# Editing a nanobody against a lipocalin-like protein

The target, a lipocalin-like domain-containing protein from Flavobacteriaceae: MNKKILFFLFGIVLLGCAKNNPEEQLEHLTGYWEIDRVEITEDSVINYKVNATVDYIEFDGEEGFRKKVKPQFDGSYKTSEDIEEISAQIENDSLRLHYKTPFDEWTETVISAEEDKFSVLNRDGKIYHYTKFTSLLDENEEEK

The starting nanobody, numbered sequentially along the chain: EVQLVESGGGLVQAGGSLRLSCVASGITISGDVLAWYRQPPGNERDWVATIYNGVIVYADSVKGRFTVSRDNAKNTLYLQMNSLEPEDTATYYCWDYWDRIWGQGTLVTVSS

Every structure and binding effect here is a computed prediction, plausible perhaps, but never measured.

## 1. Positions 52, 53 and 99

The first mutant combined Y to N at position 52, N to D at position 53 and D to T at position 99. The modelled interface deteriorated sharply, leaving no reliable placement for the nanobody.

In CDR2, Y52 had rested against the target's T109 and I111 and hydrogen-bonded to N20. The binder's N53 had hydrogen-bonded to the target's S94 and D93 backbone, while its D99 made no lasting contact. Losing a ring and putting an acid beside D93 were both plausible causes.

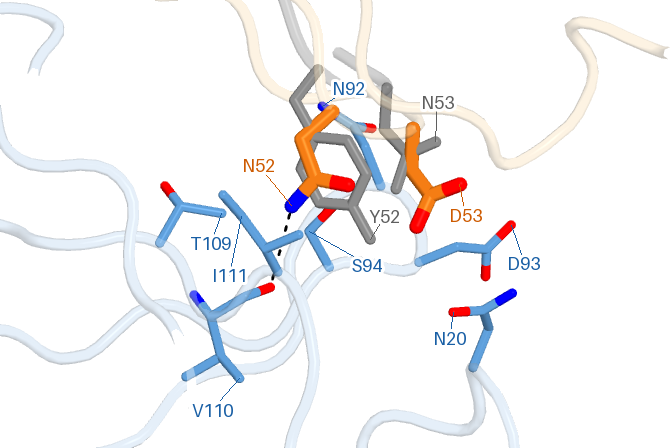
Y to N at position 52 and N to D at position 53 near the target's D93, S94, T109 and I111, with old side chains gray, new ones orange and target residues blue. Each close-up shows one of several predicted models, with close polar atoms joined by dashes; the text follows the consensus of the predictions, so the two can differ.

## 2. Positions 50, 52 and 53

Next came T to F at position 50, Y to R at position 52 and N to P at position 53. Here the modelled interface deteriorated badly, and no convincing complex formed.

The binder's small T50 had touched the target's L121, where phenylalanine may have been too bulky. Arginine brought a charge toward the target's nonpolar I111, and proline could not supply the side-chain hydrogen bonds of N53. Any of these could have mattered.

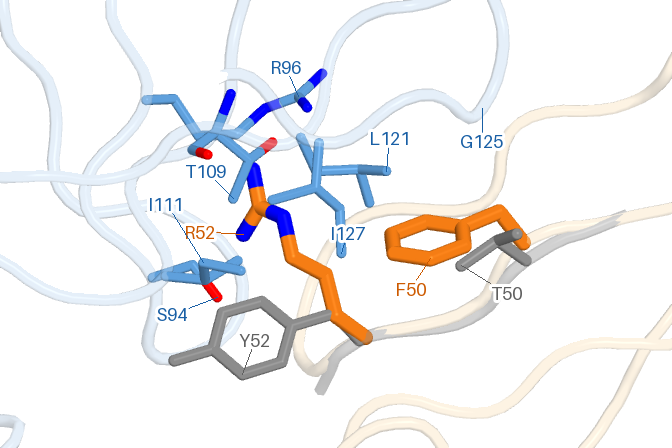
Y to R at position 52 and T to F at position 50, overlaid on the earlier pose near the target's T109, I111 and L121.

## 3. Positions 33, 57 and 97

With V to A at positions 33 and 57 and Y to L at position 97, the modelled interface deteriorated greatly and the pose became uncertain.

The binder's V33 had grazed the target's I111 and I127, and V57 had leaned on L121. In CDR3, Y97 had lain against the target's E39 and I127, hydrogen-bonding to E39 and H129. The mutant trimmed nonpolar surface and removed a polar ring together, so the causes could not be separated.

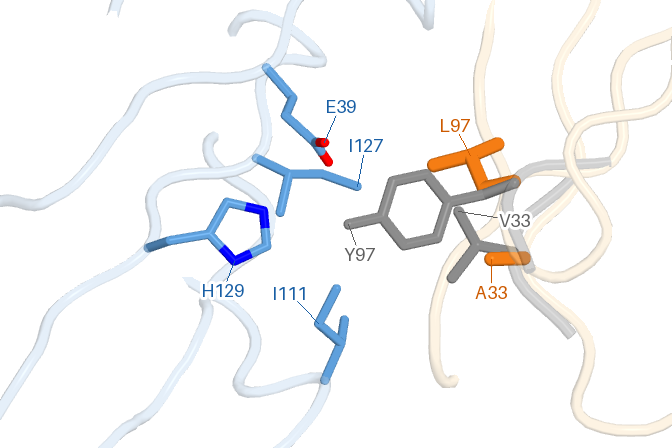
Y to L at position 97 and V to A at position 33, overlaid on the earlier pose near the target's E39, I111, I127 and H129.

## 4. Positions 33, 52 and 97

This mutant carried V to Y at position 33, Y to N at position 52 and Y to T at position 97. The result was a severe deterioration of the modelled interface, with no dependable pose.

The rings that had covered the target's I111 and I127 both gave way to short polar groups. A new tyrosine at position 33, near those same isoleucines, did not make up for them and may itself have crowded the site.

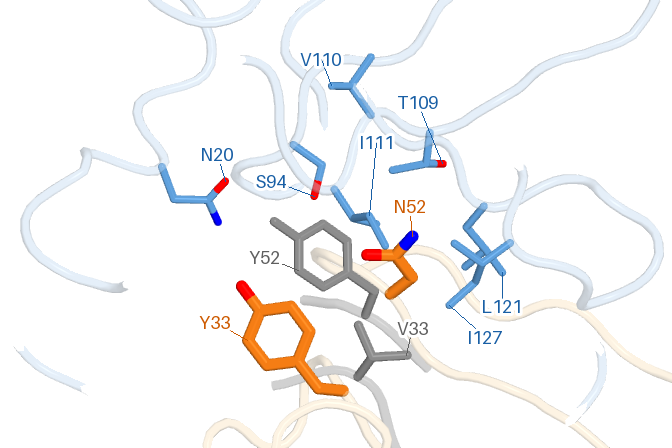
Y to N at position 52 and V to Y at position 33, overlaid on the earlier pose near the target's T109, I111 and I127.

## 5. Position 97

The sole edit was Y to H at position 97. The modelled interface improved, and this mutant became the current lead.

Histidine kept the contact with the target's I127, although tyrosine's hydrogen bonds to E39 and H129 disappeared in this model. Elsewhere, the binder's W98 settled against the target's I111. A smaller ring may have let CDR3 sit more comfortably.

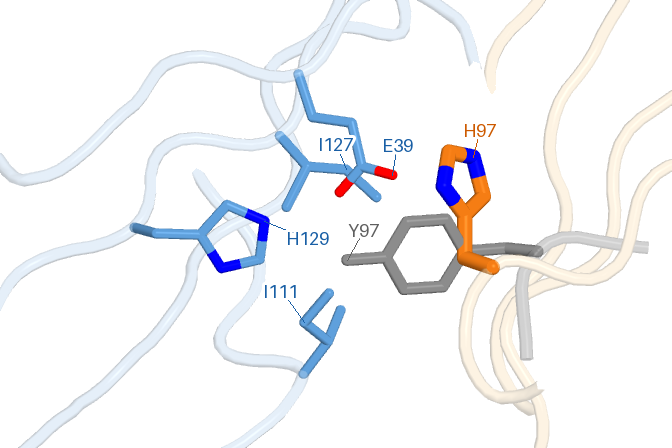
Y to H at position 97 beside the target's E39, I111, I127 and H129.

## 6. Positions 52, 54 and 98

The current lead received Y to A at position 52, G to T at position 54 and W to F at position 98. Its modelled interface deteriorated steeply, and the docking was no longer trustworthy.

Y52 had touched the target's S94, T109 and I111 and hydrogen-bonded to the backbone of K19 and I111. The binder's W98 had also covered I111, so shrinking both probably exposed that residue. Threonine might additionally have strained the backbone hydrogen bond between the binder's G54 and the target's N92.

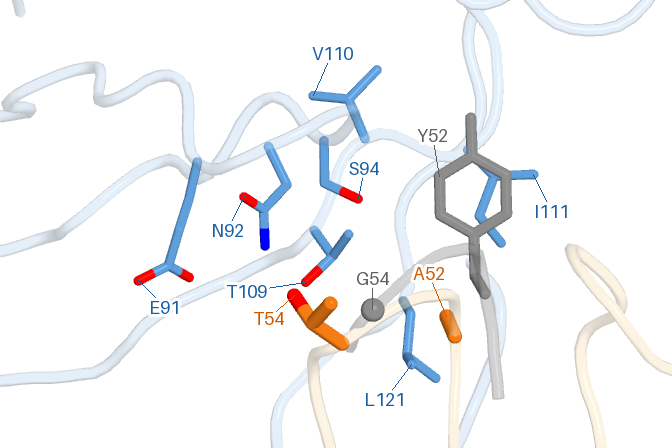
Y to A at position 52 and G to T at position 54 near the target's N92, S94, T109 and I111.

## 7. Position 50

After T to V at position 50, the modelled interface deteriorated drastically, with no credible pose remaining.

Valine is about the size of threonine and might have seemed well suited to its partner, the target's L121. That contact did not explain the result. Perhaps the threonine hydroxyl helped organize the nanobody itself.

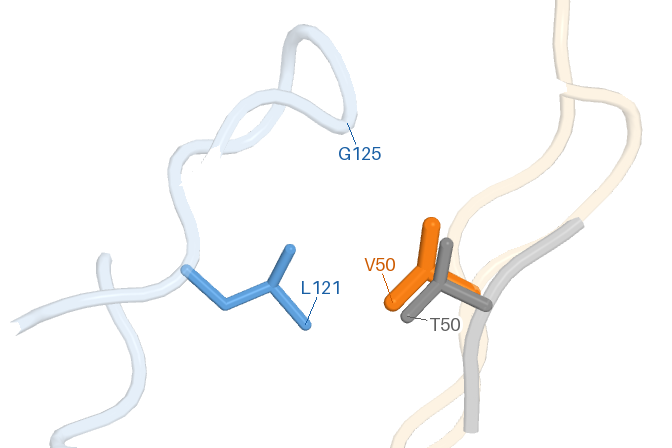
T to V at position 50 beside the target's L121 and G125.

## 8. Position 55

Changing V to T at position 55 made the modelled interface deteriorate.

Valine had nestled against the target's R96 and T109, whereas threonine only brushed those residues and S94. Arginine and threonine both offer hydrocarbon surface, so this spot probably preferred a methyl group to a hydroxyl.

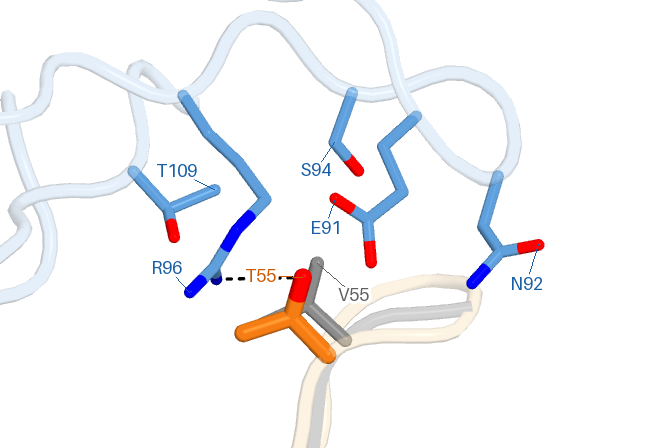
V to T at position 55 near the target's S94, R96 and T109.

## 9. Positions 33, 53 and 55

This mutant joined V to Y at position 33, N to L at position 53 and V to W at position 55. The modelled interface deteriorated heavily, and the nanobody's placement was left in doubt.

Large rings replaced valines that had fitted against the target's I111, R96 and T109. Leucine also lacked the amide with which the binder's N53 had bonded to the target's D93 and S94. Crowding, lost hydrogen bonds or both could have been responsible.

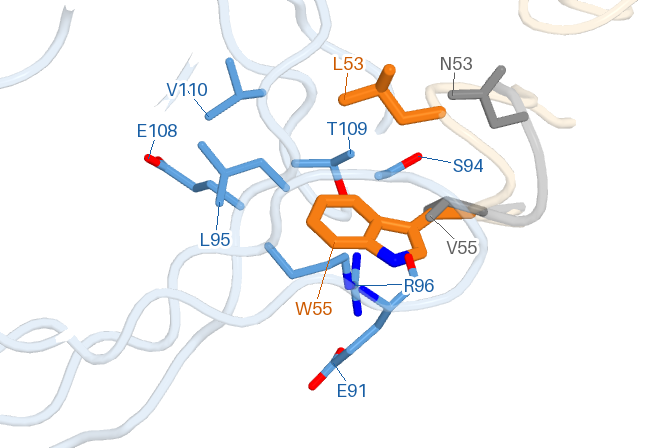
V to W at position 55 and N to L at position 53, overlaid on the earlier pose near the target's S94, R96 and T109.

## 10. Position 100

A single edit, R to Y at position 100, brought a large deterioration in the modelled interface and left no believable pose.

Arginine had formed a salt bridge with the target's E39, which neutral tyrosine could not reproduce. With the target's E42 also nearby, this acidic patch appeared to need a positive partner.

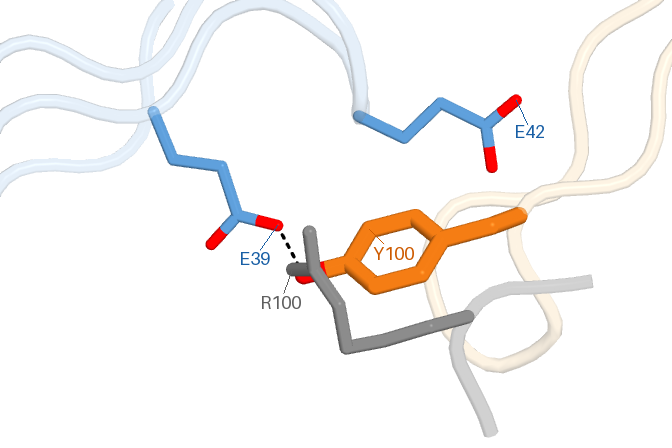
R to Y at position 100 beside the target's E39 and E42.

## 11. Position 55

With V to I at position 55, the modelled interface was essentially unchanged, and the current lead kept its valine.

Isoleucine still met the target's R96 but lost T109, and the backbone hydrogen bond from the binder's G54 to the target's N92 disappeared. Taken with the threonine result, this suggested that nonpolar character mattered here, while extra length offered no net gain.

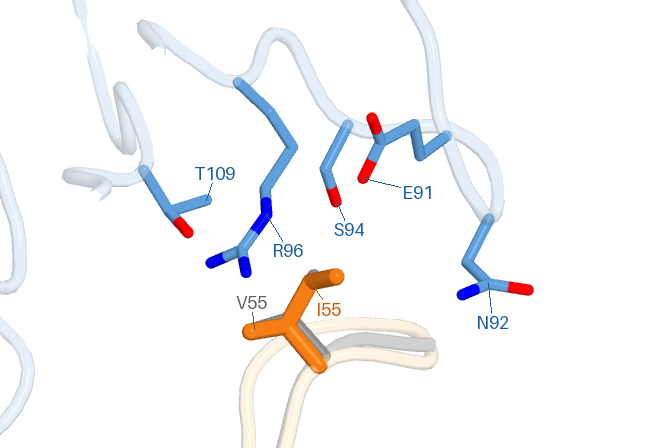
V to I at position 55 near the target's N92, R96 and T109.

## 12. Positions 52, 54 and 100

The edits were Y to F at position 52, G to L at position 54 and R to K at position 100. Together they improved the modelled interface, and all were carried forward.

Phenylalanine gave up tyrosine's hydrogen bonds and its contact with the target's S94 but still covered T109 and I111. Leucine kept the backbone bond to the target's N92 and added side-chain contact with N92 and D93. Lysine preserved the salt bridge to E39.

Elsewhere, the binder's W95 gained contact with the target's T41, while V57 lost R123 and W98 lost I111. Leucine's added surface was a plausible benefit, but no edit was tested alone.

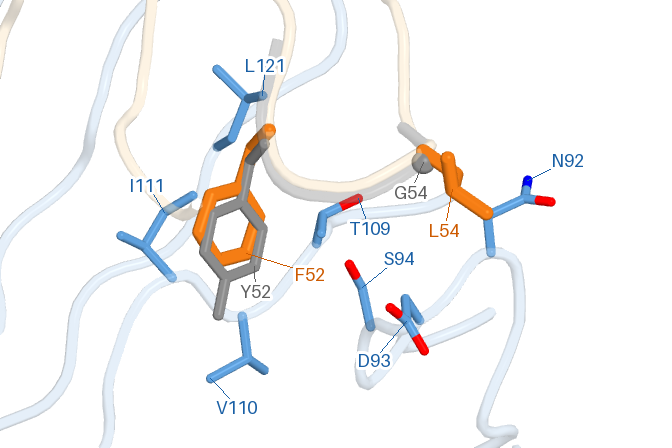
Y to F at position 52 and G to L at position 54 near the target's N92, D93, T109 and I111.

## 13. Positions 54, 55 and 97

Next were L to S at position 54, V to I at position 55 and H to Y at position 97. The modelled interface deteriorated substantially.

Serine touched the target's N92 but lost the backbone bond and the D93 contact, and isoleucine again lost T109. H97, which in the current lead hydrogen-bonded to the target's E39, gave way to a tyrosine that bonded to the backbone of I40 and G125 while retaining I127.

The binder's N53 also stopped leaning on the target's D93, and V57 traded L121 for R123. CDR2 seemed to have loosened, although the return to tyrosine could have contributed too.

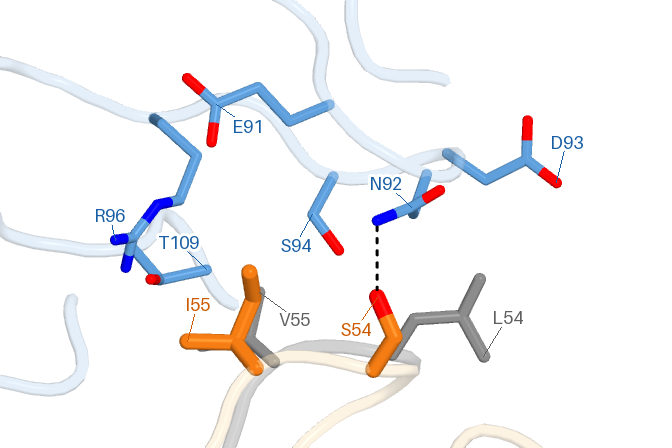
V to I at position 55 and L to S at position 54 near the target's N92, D93, R96 and T109.

## 14. Positions 31, 58 and 99

This mutant introduced G to D at position 31, Y to K at position 58 and D to N at position 99. The modelled interface improved, making it the current lead.

None of the old residues had steadily touched the target. The new D31 only skimmed the target's K19, K58 grazed R123, and N99 made no lasting contact. Attraction between D31 and K19 was conceivable, but such faint contacts did not explain the gain.

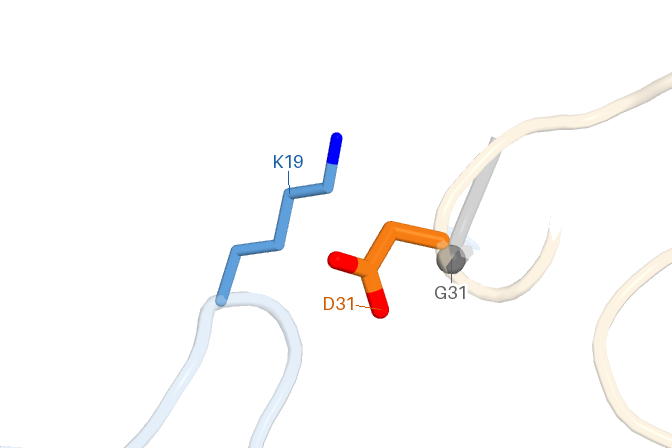
G to D at position 31 beside the target's K19.

## 15. Position 52

On changing F to E at position 52, the modelled interface deteriorated dramatically and no settled pose emerged.

The ring that had covered the target's T109 and I111 became a carboxylate, which is costly to bury against nonpolar surface. This isolated edit supported the inference that lost aromatic coverage had also hurt the mutants with asparagine, arginine or alanine here.

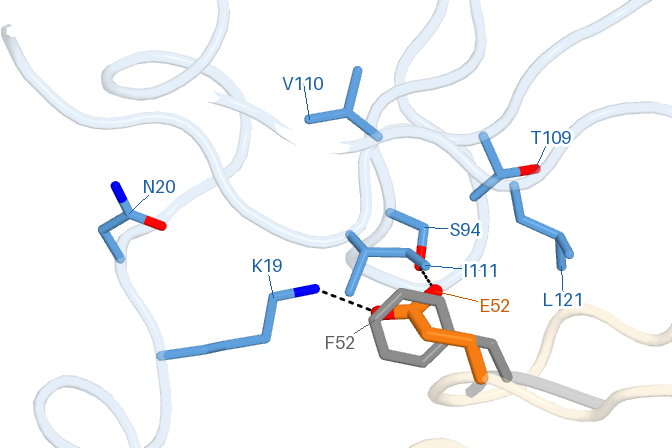
F to E at position 52 near the target's T109 and I111.

## 16. Position 56

The edit I to E at position 56 left the modelled interface about level, so the current lead stayed.

Neither side chain made steady contact with the target. Unlike its neighbours V55 and V57, this binder residue probably pointed away, where a charge was easily tolerated.

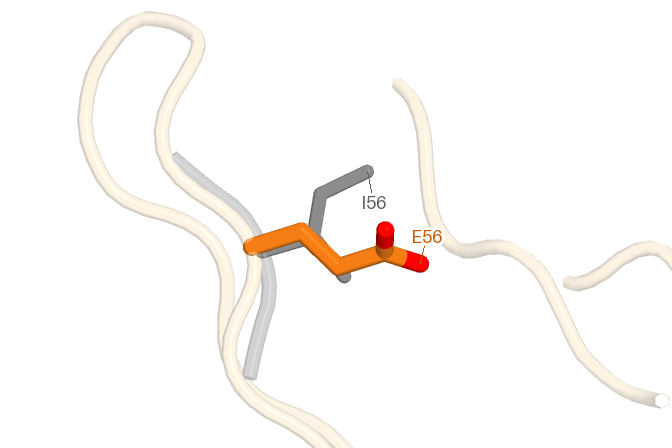
I to E at position 56, with no target residue close enough to be drawn.

## What this target wants from a binder

The best design was mutant 14, whose modelled interface was confidently predicted and greatly improved over the start. It carried the new residues D31, F52, L54, K58, H97, N99 and K100.

Its sequence: EVQLVESGGGLVQAGGSLRLSCVASGITISDDVLAWYRQPPGNERDWVATIFNLVIVKADSVKGRFTVSRDNAKNTLYLQMNSLEPEDTATYYCWDHWNKIWGQGTLVTVSS

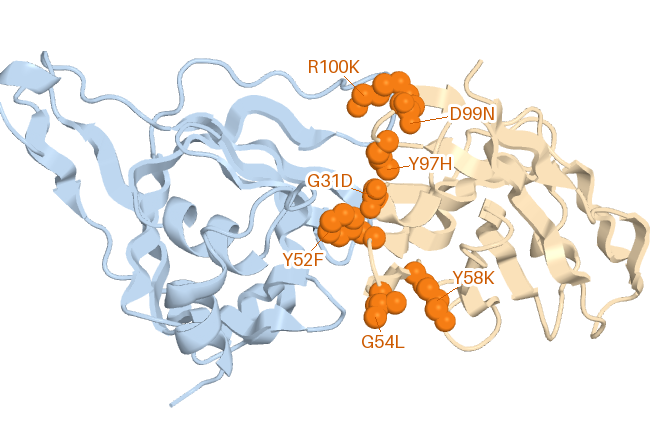
The final complex, with the target pale blue, the binder pale orange and side chains that differ from the start as orange spheres.

The predictions favored nonpolar cover for the target's strands: an aromatic ring at binder position 52 over T109 and I111, a compact hydrophobic residue at 55 against R96, and threonine specifically at 50 beside L121. The binder's V33, V57 and W98 extended that cover. At the target's N92 to S94 stretch, the best design used N53 for hydrogen bonds and L54 for a backbone bond and added surface, though neither was tested alone.

Near the target's E39, the predictions favored a positive charge at binder position 100 and histidine at 97, which also reached I127. The binder's unedited Y37, W95 and W102 met the target's T41, while W47 lay against D124 and G125.

The edits to avoid, according to these predictions, were an acid at position 52, valine at 50, threonine at 55 and tyrosine at 100. Small residues at 52 and bulky rings at 33, 50 or 55 were also suspect, but appeared only alongside other edits.